Q: The target is an EthD family reductase from Bacteroidota: MKNSDTSPQFCWTVLYPNHEGATFDFDHYTQTLVPEYVALLGENCVKYEVRKGLATPGALAPAFVCIASFWLTSGEEFRASMADERMKVVMEKIFAFTNIQSIRQFDQVLSGH

The starting design is an 80-residue minibinder: NNDDDYEIWMLRFDLKQALNVAESTIEWKQKQIEDIDNGLDDLDDDDPERRALIRAAAARILEASEKARDILRLLIAALA

How does it sit on the target?

A: All structures and binding outcomes here are computed predictions, not assay results. The binder lays its first helix against the target. Its Tyr6, Trp9, Met10 and Phe13 cover a helical patch that includes target Met82, Met91, Ile94 and Phe95. Binder Asp14 and Lys16 form salt bridges with target Arg104 and Glu92, respectively. From Gln17 to Lys29, the helix follows the target's loops around Gln101 and Glu20. This design is our first template, the best so far, against which a variant is compared.

Q: How would binding shift if the binder took on W9H/N20T/K29E?

A: It would likely weaken greatly, and no reliable pose emerges. In the template, Trp9 rests on target Lys88, Met91 and Glu92, Asn20 touches target Asn99, and Lys29 pairs with target Glu20. A smaller ring and an acid facing an acid could both hurt, but their effects cannot be separated.

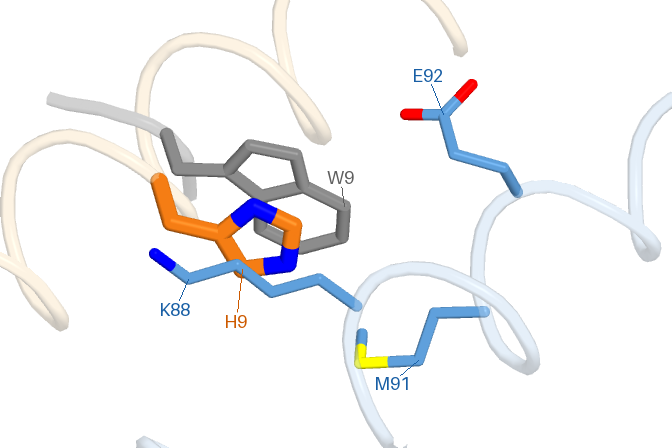
W9H beside target Lys88, Met91 and Glu92, with the old side chain gray, the new one orange and target residues blue. Dashes in these pictures mark polar contacts in a single prediction; a bond that most other predictions lack is treated as absent in the text.

Q: What does F13I do to binding strength?

A: Predicted strength drops sharply. Binder Phe13 nestles against target Met91, Ile94 and Phe95, whereas the isoleucine variant cannot be placed with confidence. This hydrophobic patch seems to need the ring's reach and flat face.

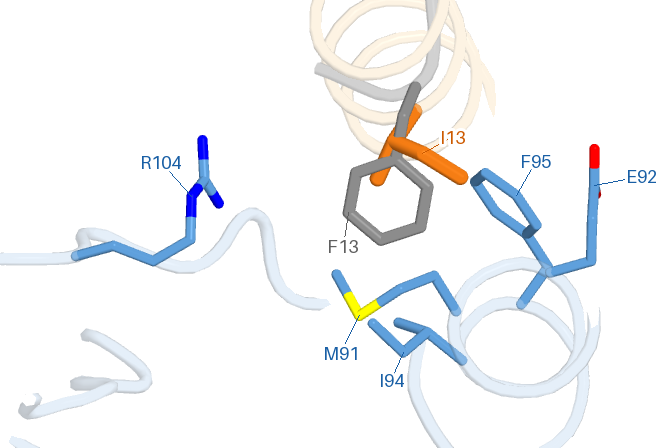
F13I near target Met91, Ile94 and Phe95.

Q: Does the D5S variant bind less or more avidly than the template?

A: About equally, by prediction. Binder Asp5 only grazes target Lys88 and serine makes no lasting contact, so little seems at stake. The template keeps Asp5.

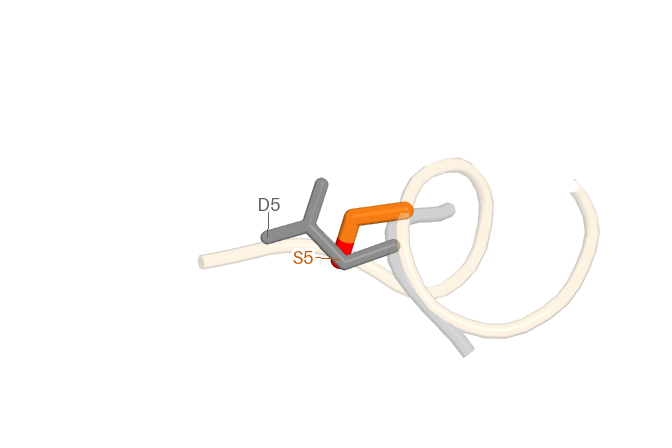
D5S, with no target residue close enough to draw.

Q: Would ordering D14N/Q17N/V21A give me a better binder?

A: No, a worse one is predicted. Asn14 keeps just a hydrogen bond to target Arg104 in place of the salt bridge, the shorter Asn17 loses glutamine's hydrogen bonds to target Ser102, and Ala21 gives up valine's packing against target Gln101. Binder Lys29 also parts from target Glu20. Any of these losses could contribute.

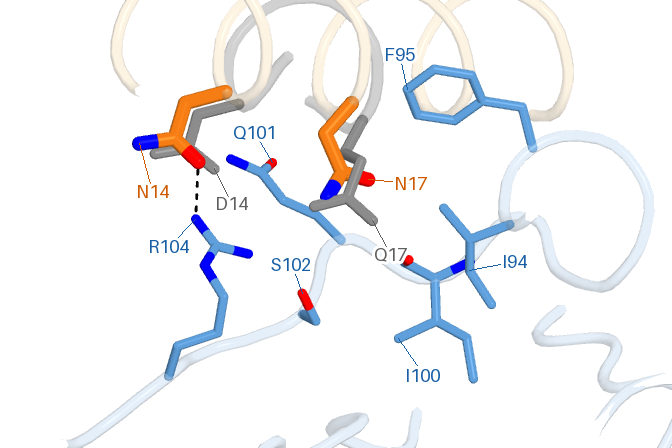
Q17N and D14N near target Gln101, Ser102 and Arg104.

Q: Might V21I be expected to bind more poorly?

A: Yes, poorer binding is expected. Binder Val21 lies against target Gln101. A bulkier branched side chain may fit badly there, but without a dependable pose that remains a guess.

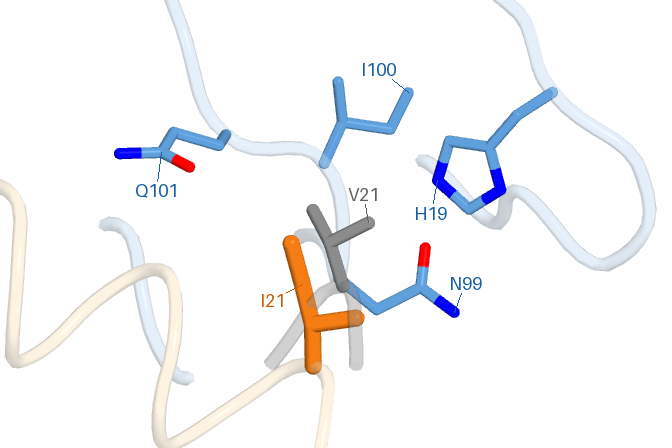
V21I near target His19, Asn99 and Gln101.

Q: How would you characterise the impact of V21R on the bound state?

A: The modelled bound state is stabilised. Where valine touched target Gln101, Arg21 reaches target His19, packing against it and hydrogen bonding to it. A long, flexible side chain with a polar tip may suit these loops better than valine or isoleucine. Binder Asn20 also shifts to bond with the backbone of target Thr98. V21R joins the template.

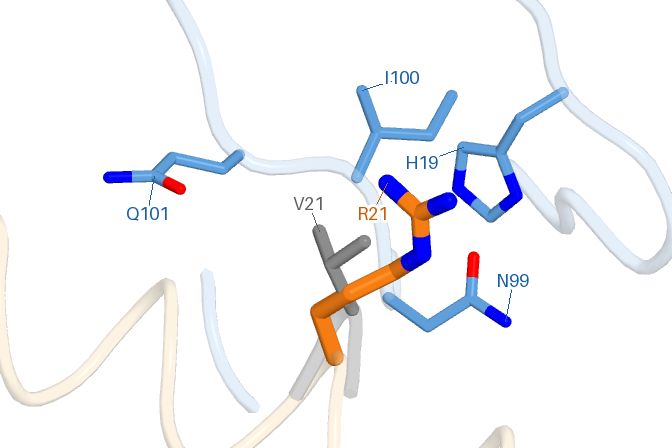
V21R near target His19, Asn99 and Gln101.

Q: How would binding shift with M10E?

A: It would probably not shift. Binder Met10 leans on target Met91 and Arg104, while glutamate forms a salt bridge with Arg104 instead. Trading packing for charge pairing appears to come out even, and Met10 stays.

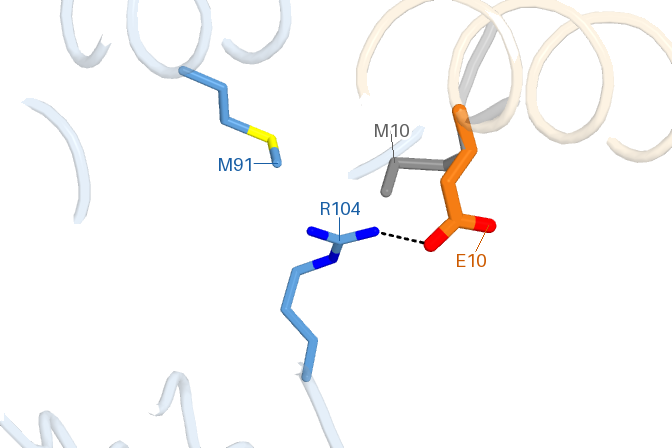
M10E beside target Met91 and Arg104.

Q: What is the impact of Y6E on binding strength?

A: Predicted strength increases. Tyrosine lay against target Met82, whereas Glu6 touches target Ala83 and forms a salt bridge with target Lys88. That pairing plausibly outweighs what is lost, including binder Arg21's hydrogen bond to target His19. Y6E is carried forward.

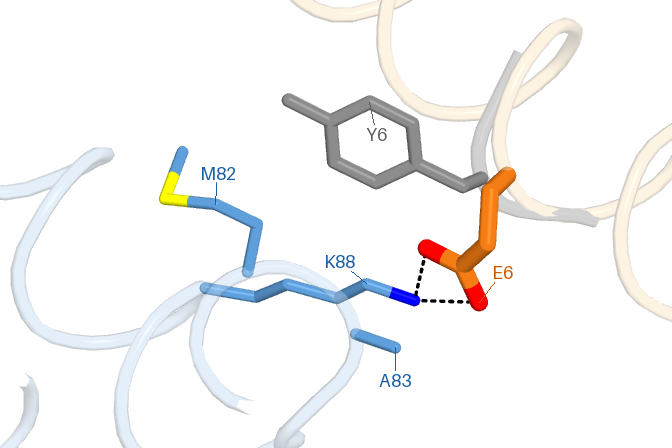
Y6E beside target Met82, Ala83 and Lys88.

Q: Does K16R/Q17E/W28Q bind less or more avidly?

A: Far less avidly, by prediction. In the template, Lys16 pairs with target Glu92, Gln17 hydrogen bonds to target Ser102, and Trp28 covers target Glu20. The variant has no trustworthy pose to show which disturbance matters.

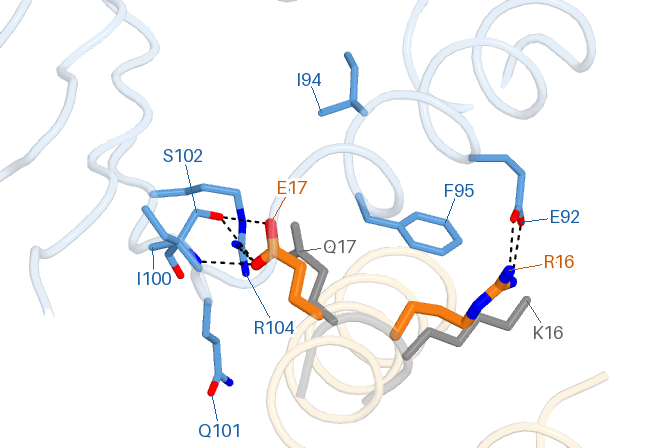
Q17E and K16R near target Glu92, Phe95, Ser102 and Arg104.

Q: Would K16R alone give me a better binder?

A: No, it is predicted to be worse. Like lysine, Arg16 pairs with target Glu92 and rests on target Phe95. Binder Trp9 and Phe13 lose touch with Glu92, but the contacts do not clearly explain the decline.

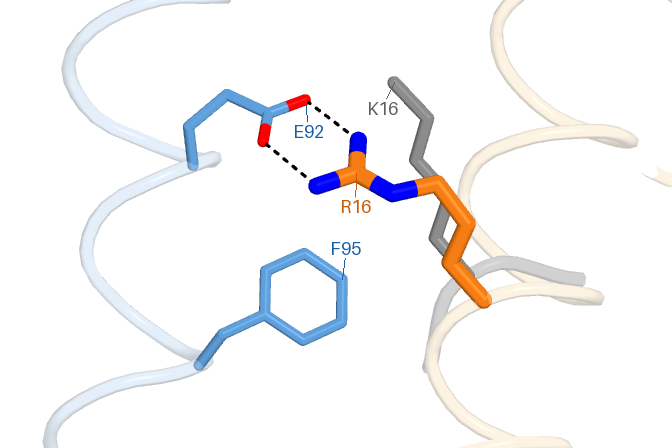
K16R beside target Glu92 and Phe95.

Q: Might N20H bind more poorly?

A: No, similar binding is expected. His20 keeps asparagine's hydrogen bond to the backbone of target Thr98, adds another to that of Phe95, and lies against target Phe95 and Asn99. The added contacts bring no clear gain, so the template is unchanged.

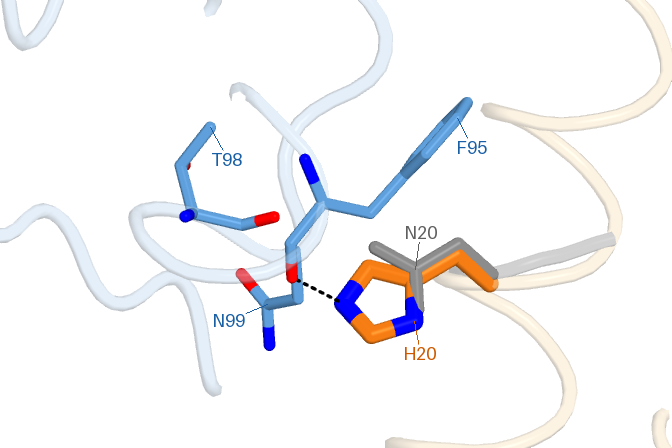
N20H beside target Phe95, Thr98 and Asn99.

Q: How does D45P affect the bound state?

A: Its computed stability is essentially unaltered. Position 45 lies in a binder loop, where neither residue keeps contact with the target. The change is not kept.

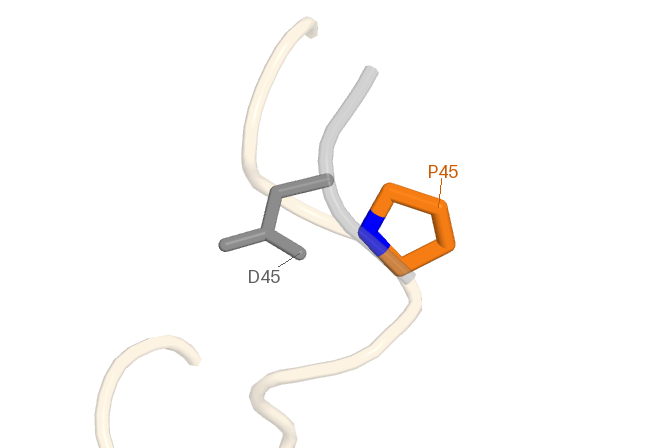
D45P, with no target residue close enough to draw.

Q: How would binding shift with K16R/N20H/W28Q?

A: It would probably strengthen. Arg16 retains lysine's contacts with target Glu92 and Phe95, and His20 bonds to the target backbone at Phe95 and Thr98. Gln28 exchanges tryptophan's packing on target Glu20 for packing and a backbone hydrogen bond at target Gly21. Alone, K16R is worse and N20H neutral, and W28Q has no variant of its own, so the credit belongs to the combination. All three enter the template.

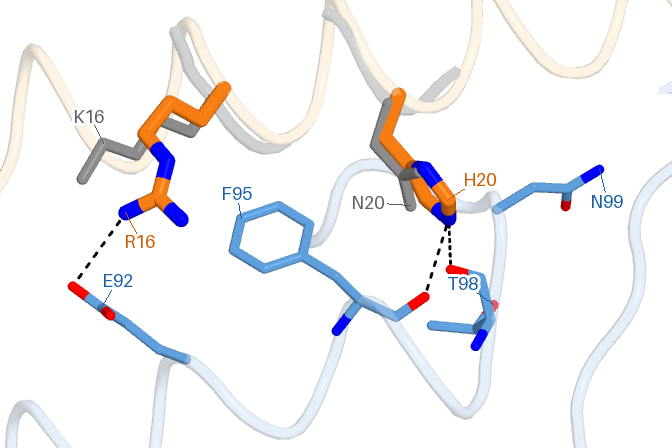
N20H and K16R beside target Glu92, Phe95, Thr98 and Asn99.

Q: What does Q17E/D45P/E66K do to binding strength?

A: Predicted strength is about the same. Glu17 keeps glutamine's contacts and adds a salt bridge to target Arg104, while binder Asp14 loses its backbone hydrogen bond to target Gln101, perhaps offsetting the gain. Binder positions 45 and 66, the latter in the second helix, stay out of the interface. The template stands.

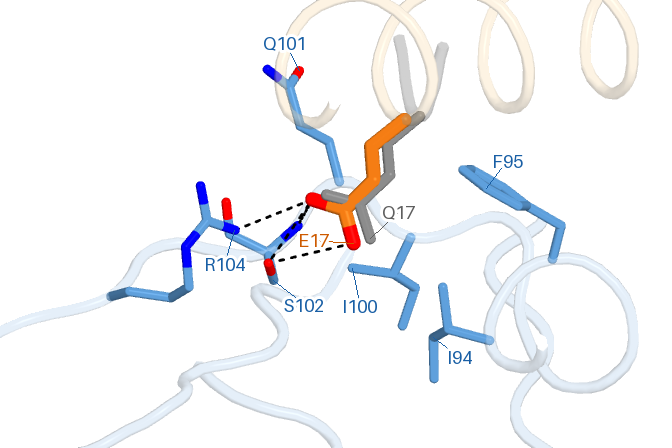
Q17E near target Gln101, Ser102 and Arg104.

Q: Does Q17E/E34A/I71V bind less or more avidly?

A: About equally, by prediction, so it is not adopted. Glu17 makes the same trade, and binder positions 34 and 71 do not engage the target. Both this variant and the previous one contain K16R/Q17E/W28Q, which fares badly with Asn20, suggesting that His20 helps accommodate those changes.

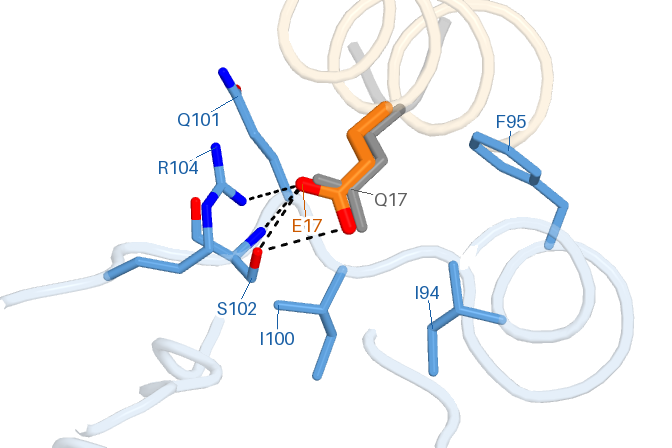
Q17E near target Phe95, Ser102 and Arg104.

Q: Would ordering D14M give me a better binder?

A: No, a much worse one is predicted. Asp14 has a salt bridge to target Arg104 and a backbone hydrogen bond to target Gln101, while methionine merely brushes both. Binder Gln17 also loses its bond to the backbone of target Ser102. Together with the variant containing D14N, this suggests the negative charge matters.

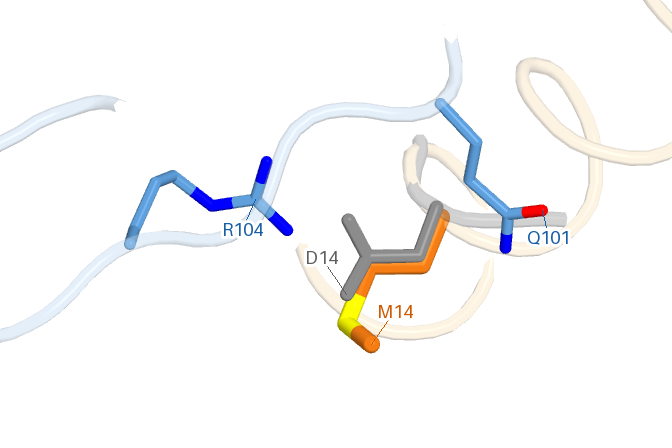
D14M beside target Gln101 and Arg104.

Q: Which design is best overall?

A: The one carrying Y6E/K16R/N20H/V21R/W28Q: NNDDDEEIWMLRFDLRQALHRAESTIEQKQKQIEDIDNGLDDLDDDDPERRALIRAAAARILEASEKARDILRLLIAALA

It is predicted to bind far better than the starting design, with a confidently modelled interface.

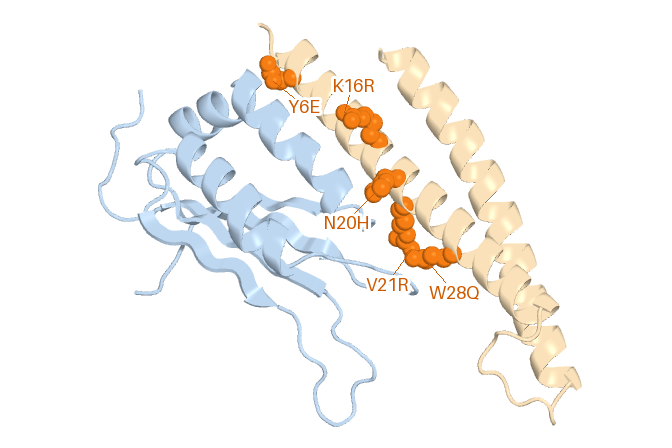
The final complex, with the target pale blue, the binder pale orange and side chains that differ from the start as orange spheres.

Q: What does this target want from a binder?

A: The predictions favor a helix with aromatic residues at 9 and 13 over the patch around target Met91, Asp14 facing target Arg104, and glutamine or glutamate at 17 reaching target Ser102. Around that core, they favor an acid at 6 for target Lys88, positive residues at 16 and 29 for target Glu92 and Glu20, and arginine at 21 against target His19. Binder Arg16, His20 and Gln28 are favored as a set, with the last two bonding to the target's backbone.

Binder position 10 accepts methionine or glutamate, and the changes away from the interface make little apparent difference. The predictions argue against isoleucine at 13 or 21, methionine at 14, and arginine at 16 on its own. Shrinking residues 9 or 17 and reversing the charge at 29 also look risky, though that evidence comes only from combined changes.